# Fitting a nanobody to a bacterial cytoplasmic protein

Charged side chains and exposed backbone are already well served by water, so a binder that covers them has to replace the hydrogen bonds it takes away. That is the problem at this site on a bacterial cytoplasmic protein, where loops, strand residues and helices mix polar groups with nonpolar surface. The structures and binding effects described here are all computed, not measured.

Target: MKKTALFAFNGNLMCFAHAMLNVLDLHEKGYDAILIIEGAACSLLKELNEEQTPFHKAYRSIIDKKLLSCVCKACCAKLGTLEEAQKQELPLGADMSGHPSMEAYLQKGYEIITL

Starting nanobody: EVQLVESGGGLVQPGGSLRLSCAASRFTFSEYYMWWVRQAPGKGLEWVSEIGPLGITVKYPDSVKGRFTISRDNAKNTLYLQMNSLRPEDTAVYYCAATPMIRISSSPEDYFAYRGQGTLVTVSS

Backbone model:
Amino acid sequence: MKKTALFAFNGNLMCFAHAMLNVLDLHEKGYDAILIIEGAACSLLKELNEEQTPFHKAYRSIIDKKLLSCVCKACCAKLGTLEEAQKQELPLGADMSGHPSMEAYLQKGYEIITL
Amino acid sequence: EVQLVESGGGLVQPGGSLRLSCAASRFTFSEYYMWWVRQAPGKGLEWVSEIGPLGITVKYPDSVKGRFTISRDNAKNTLYLQMNSLRPEDTAVYYCAATPMIRISSSPEDYFAYRGQGTLVTVSS
């Protein structure tokens, strides 16, 4: 099974949506595809969880299908979204100086894609 | 190593109730998603409830929604499943399972790798 880890850094909702859509598409096509929310994309957490937001259904699908690997803890803290991530009970990654380590995914055989 | 021990199973009439318990040790319980999963004879594993690390989010499939209630007591490192209005199709071995907050796999079967020995629930008239 091909393994793909998508690290989404871009805080623009339209750009971030492509990360979610590709994770869902890869998953449907039999990949082990997971999403990591990083950088400025960590600012989107509250907006994505609001039913009226474009791509809300994609966000809920990612969460409900357990395709979200983690959200960067340090970036959430810096952007003021840490409490929102905790309220949603999102997994928080911090193993590389407060940030998710890409090496942890490489070690597990994942191809890394950054968006 | 994660250690999970289920208890509270038994024989019950249709429409009856049971409360399952899962004692957890050898890990920081409050940092794990917890699950109840079951395996009916000749069937694969089926999740029946999920609860977040702080107990804020809970999820149930339609097959048990409204009848089963998951809860956790982080001070006692214990997970519970209250099962009401039991039906013969609920007959299964019930396992509690633990998933660390960070997930490096999209496979649901990998989420259930940390589970106890199970406790048998038999619902028959």

In the starting model, the binder's CDR2 loop surrounds target E89 with backbone hydrogen bonds, while binder W35, E50 and Y111 gather around target K66. CDR3 runs past target S69 and P91 toward the helix bearing target Y105 and K108.

Each design is made from the template, meaning the best design so far, and is compared with it. Substitutions are always in the binder, and they carry forward only when a design becomes the new template.

## CDR3 and its neighbouring loops

Relative to the template, I56K with I102R weakens the predicted association. In the template, binder I56 lies against target E89, and binder I102 rests on target C70, L92 and G93. The variant cannot be placed reliably, so its contacts are unknown. Putting a charge at either packing position may carry a desolvation cost.

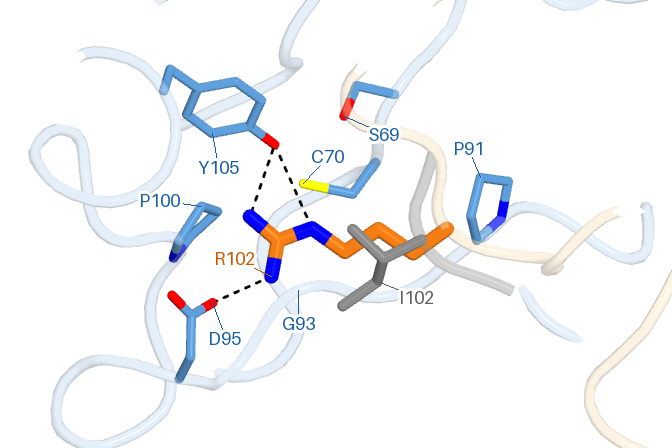
I102R near target C70, G93 and D95, with the old side chain gray, the new one orange and target residues blue. In every panel, a dashed line is a polar contact in that particular model; the discussion ignores those that don't recur across predictions.

Should M101Q and S105G be adopted, the target is expected to be held far more tightly. Binder M101 packed against target P91, which the glutamine only grazes. Binder S105 made glancing contacts, whereas the glycine's backbone hydrogen-bonds to target Y110. Binder I102 also gains packing on target D95 and Y105, although binder K59 loses its salt bridge to target D64. Glycine may let the loop settle more closely, but neither substitution is tested alone. This design becomes the template.

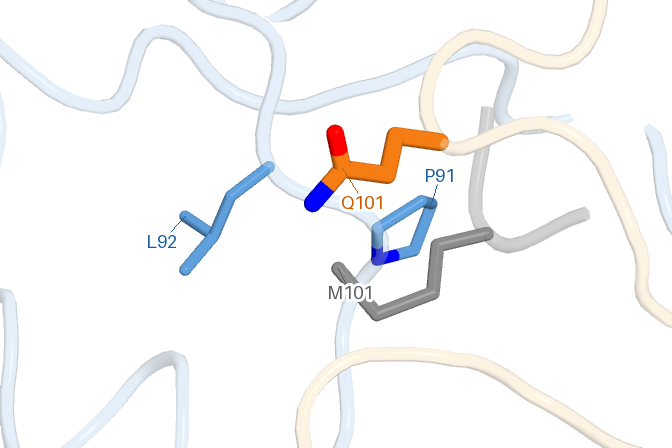
M101Q beside target P91 and L92.

For the R103T and G105Y variant, predicted binding strength shrinks. Binder R103 paired backbone to backbone with target S69 and lay against target S69 and P91. The pose now shifts: the threonine pairs with target L92, and the new tyrosine's backbone bonds to target S69. Binder I102 leaves target G93, D95 and Y105, suggesting that the loop has slipped into a poorer register.

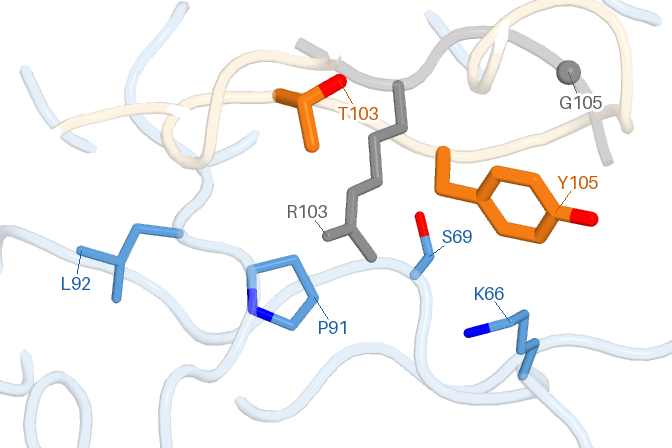
R103T and G105Y near target S69, P91 and L92, with the old binder laid onto the new pose.

## Around target K66 and the helical patch

W35P together with P53G greatly weakens the modelled association. The template sets binder W35 against target K66 and binder P53 against target E89, while the variant has no dependable pose. Both substitutions remove packing surface, and proline may also disturb the nanobody's fold, since it has no backbone amide hydrogen to donate.

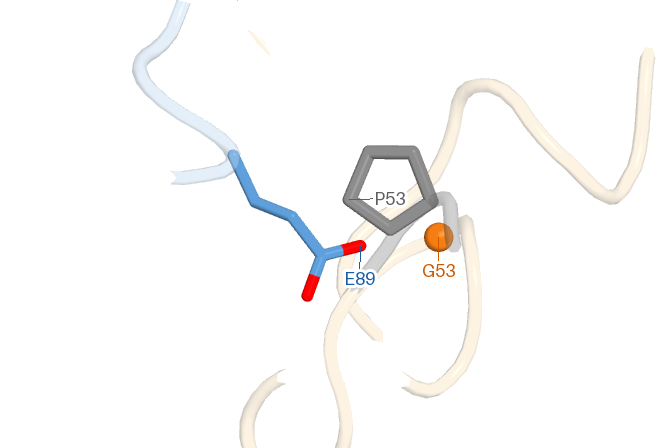
P53G beside target E89.

With W35E and I104W, the target is predicted to be held far more weakly. Binder W35 covered target K66, and binder I104 sat among target A104, Y105, K108 and Y110. Glutamate could in principle pair with the lysine, but no trustworthy pose emerges to show it. The lost aromatic face, crowding by the new tryptophan, or both could be responsible.

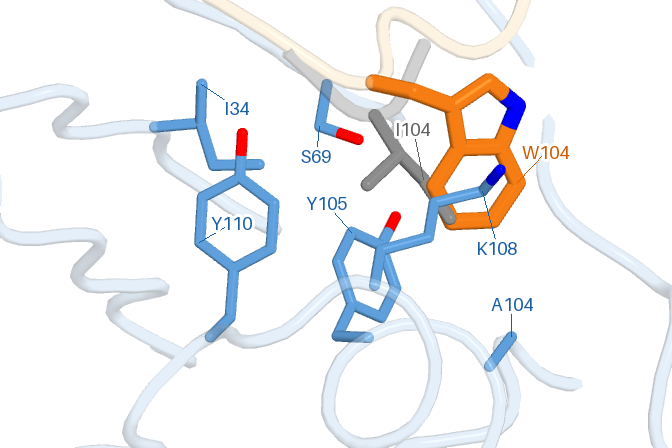
I104W among target A104, Y105, K108 and Y110.

For R103Q with G105Y, computed binding strength falls sharply. The pose shifts, and binder residue 103 again trades backbone pairing with target S69 for target L92. Where the glycine hydrogen-bonded to target Y110, the new tyrosine packs against target Y105, K108 and Y110. That added surface apparently cannot repay the rearrangement, which again pulls binder I102 off target G93, D95 and Y105.

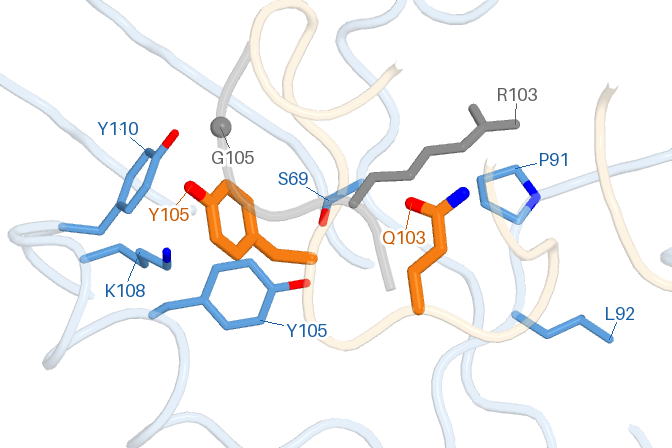
R103Q and G105Y near target S69, L92, Y105 and Y110, with the old binder laid onto the new pose.

## CDR2 and target E89

Compared with the template, G52E with L54D weakens the predicted association severely. Binder G52 just brushed target E89, while binder L54 packed against it and gave it a backbone hydrogen bond. The variant's placement is uncertain, but two new carboxylates so near a glutamate would plausibly repel it.

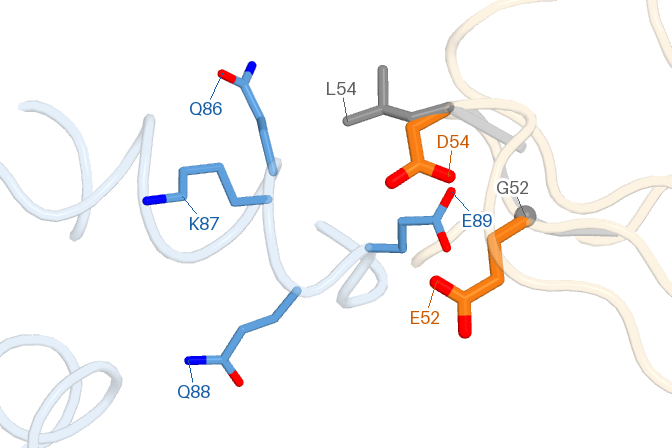
G52E and L54D near target Q86, K87 and E89, with the variant laid onto the earlier design's pose.

If G55Y and K59Y are adopted, the modelled hold on the target becomes much weaker. Binder G55 supplied another backbone bond to target E89, and binder K59 sat near the like charge of target K66. Removing that repulsion looks helpful on paper, yet the model finds no convincing pose. One or both rings may be too bulky here.

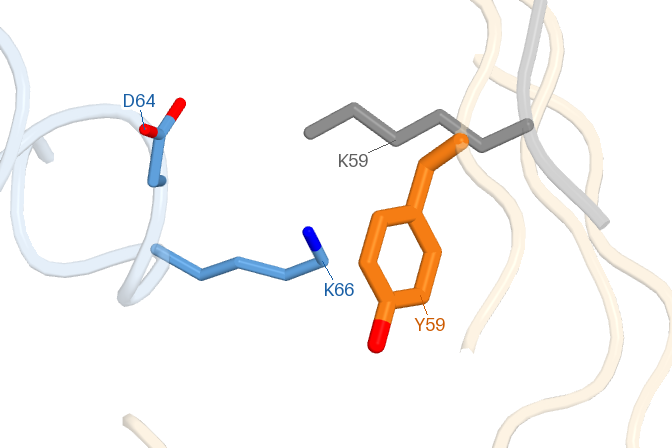
K59Y near target D64 and K66.

## Nonpolar side chains in CDR2 and CDR3

For the I102L and S106Q variant, predicted binding strength drops. Binder I102 packed on target G93, D95 and Y105, but leucine merely skims target L92. The glutamine loses the serine's faint contact with target D32. Binder R103 also loses its backbone pairing with target S69, and binder Y111 its hydrogen bond to target K66, so the disturbance seems to spread along CDR3.

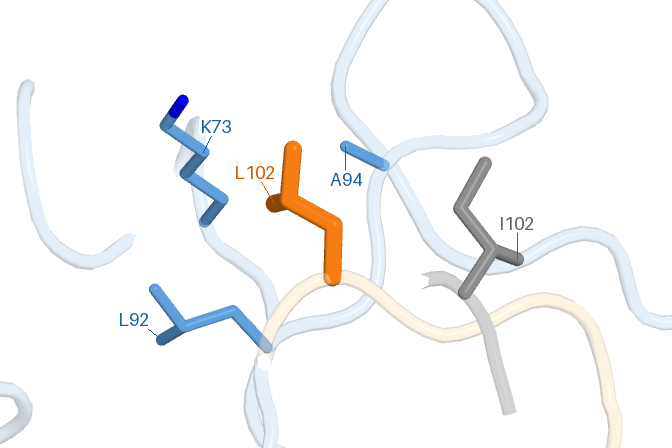
I102L near target K73, L92 and A94, with the old binder laid onto the new pose.

Relative to the template, L54H alone greatly weakens the computed association. Histidine keeps the backbone bond to target E89 but loses the leucine's packing against it. Binder I102 also leaves target Y105, while binder K59 regains its salt bridge to target D64. Leucine may shield the hydrogen bonds around the glutamate from water, though these modest changes hardly explain so large an effect.

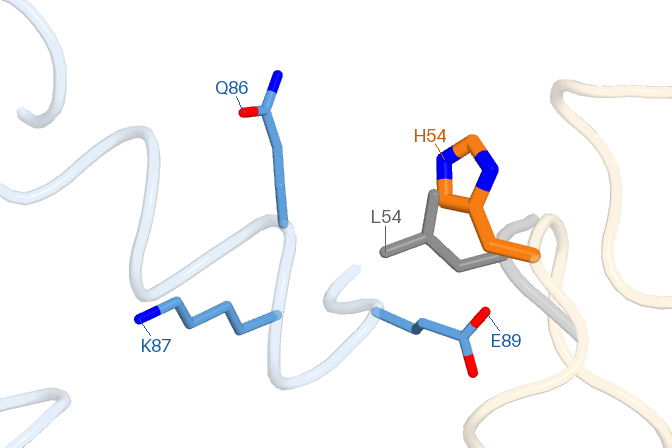
L54H beside target Q86, K87 and E89.

Should I104Y be adopted, the target is predicted to be held more tightly. Like the isoleucine, the tyrosine packs against target A104, Y105 and K108, but it engages target Y110 through a backbone hydrogen bond in place of packing. Binder K59 forms its salt bridge to target D64, and binder I102 loses contact with target Y105. A flat ring with a polar tip probably suits this partly polar helical surface. The substitution joins the template.

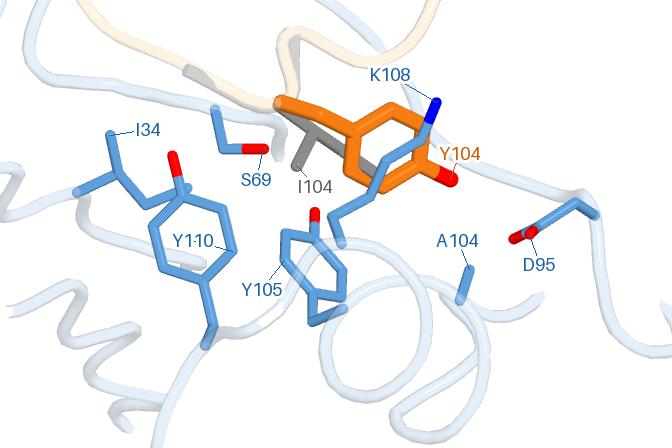
I104Y among target A104, Y105, K108 and Y110.

For I56N, modelled binding strength declines. Asparagine preserves the isoleucine's backbone bond and packing with target E89, and it adds a hydrogen bond to the backbone of target K87. The contacts therefore do not explain the loss. Perhaps stripping water from the amide costs more than the new bond returns.

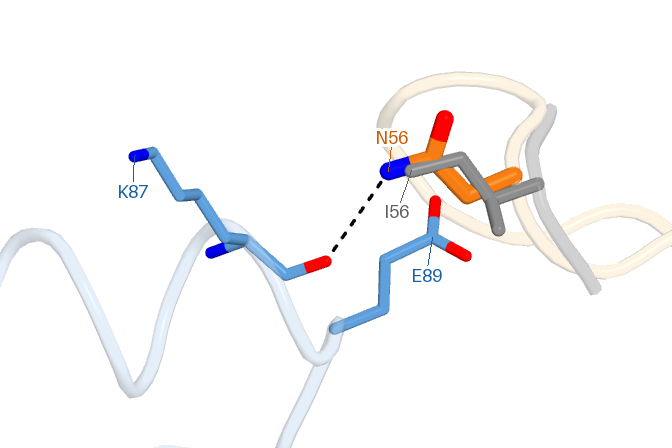
I56N beside target K87 and E89.

I102L on its own weakens the predicted association. In the current template the isoleucine packs on target C70, G93 and D95, whereas leucine only brushes target L68 and S69. Binder R103 again loses its backbone pairing with target S69. The two side chains are isomers, so shape is the likely cause, with isoleucine's β-branch helping to seat the loop.

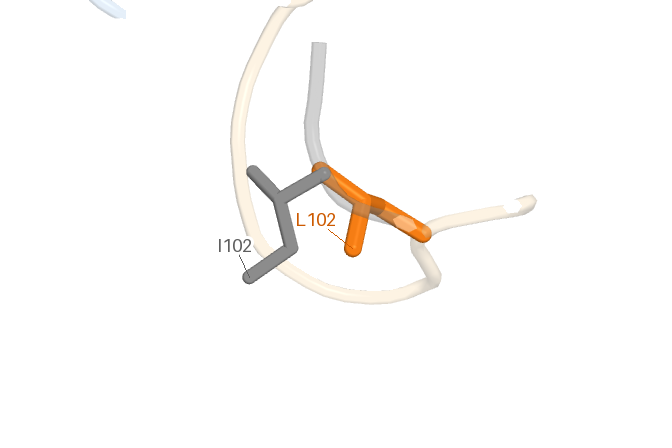
I102L, with the old binder laid onto the new pose.

## Along the target's loop backbone

With L54Q and R103N, the target is expected to be held far more weakly. The glutamine keeps the backbone bond to target E89 and reaches the backbone of target Q86, but the leucine's packing is gone. The asparagine retains a backbone hydrogen bond to target S69, yet loses the arginine's backbone-to-backbone pairing and its packing on target S69 and P91. New polar contacts seem a poor exchange for that packing, though the two effects cannot be separated.

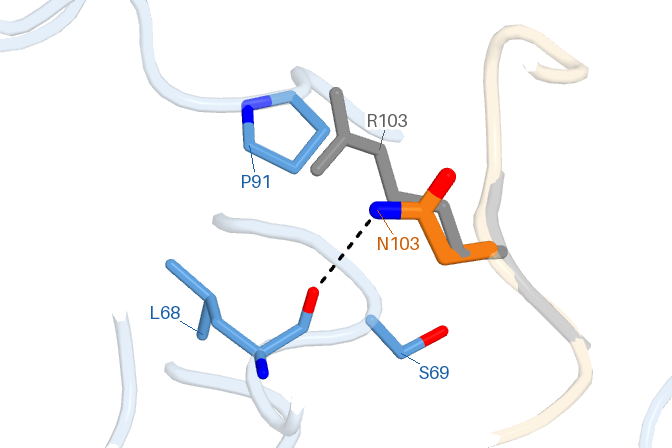
R103N near target L68, S69 and P91.

For the G55H variant, computed binding strength shrinks. The backbone bond to target E89 survives, and the contacts offer no explanation. This turn may prefer backbone angles that glycine adopts more easily than other residues.

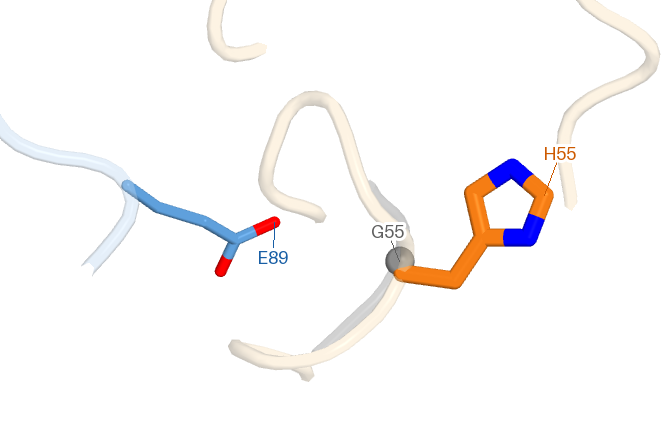
G55H beside target E89.

Relative to the template, P53Y with S107R strengthens the predicted association. Binder P53 simply packed against target E89. The tyrosine keeps that contact, adds a backbone bond that proline cannot donate, and both packs on target L90 and hydrogen-bonds to its backbone. The arginine lies against target M1, where the serine had no lasting contact. Nearby, binder Y33 and Q101 take over from binder R103 in packing on target P91. Either substitution could supply the gain, and both are kept.

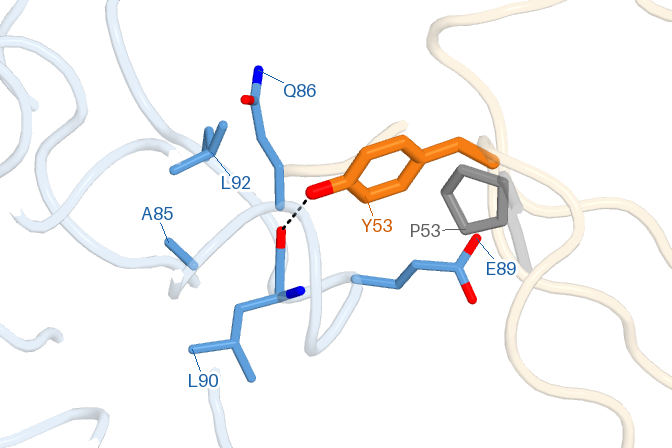
P53Y near target Q86, E89 and L90.

## What this target wants from a binder

The best design carries P53Y, M101Q, I104Y, S105G and S107R. It is predicted to bind far better than the starting nanobody, and its interface is modelled with confidence.

Final nanobody: EVQLVESGGGLVQPGGSLRLSCAASRFTFSEYYMWWVRQAPGKGLEWVSEIGYLGITVKYPDSVKGRFTISRDNAKNTLYLQMNSLRPEDTAVYYCAATPQIRYGSRPEDYFAYRGQGTLVTVSS

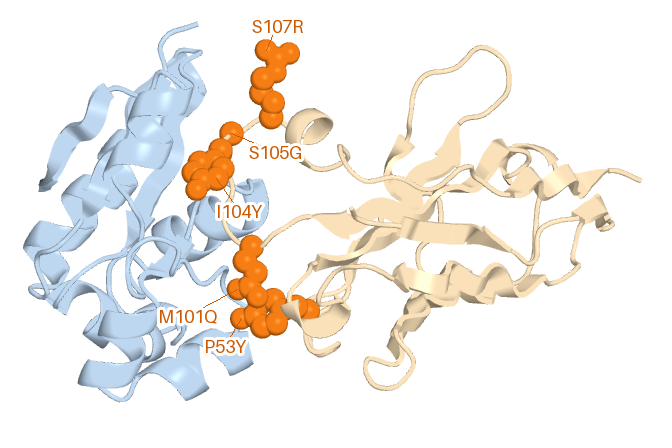
The whole final complex, with the target pale blue, the binder pale orange and side chains that differ from the start as orange spheres.

The predictions favor a CDR2 whose backbone, from binder residue 53 to 57, wraps around target E89. Single substitutions support nonpolar leucine at 54, glycine at 55 and isoleucine at 56. Tyrosine at 53 is favored in company with arginine at 107. Around target K66, the best design keeps aromatic binder W35 and Y111 and the salt bridge from binder E50, although none is tested alone.

In CDR3, the predictions favor β-branched isoleucine at 102 and tyrosine at 104 against the target helix. Paired substitutions also support glutamine at 101, glycine at 105 and a long arginine at 103, whose backbone pairs with target S69.

They argue against acidic residues near target E89, polar replacements for the binder's packing side chains, rings in place of its glycines at 55 and 105, and changes that shift CDR3 out of register. An extra hydrogen bond is no guarantee of better predicted binding here, especially when it comes at the cost of packing.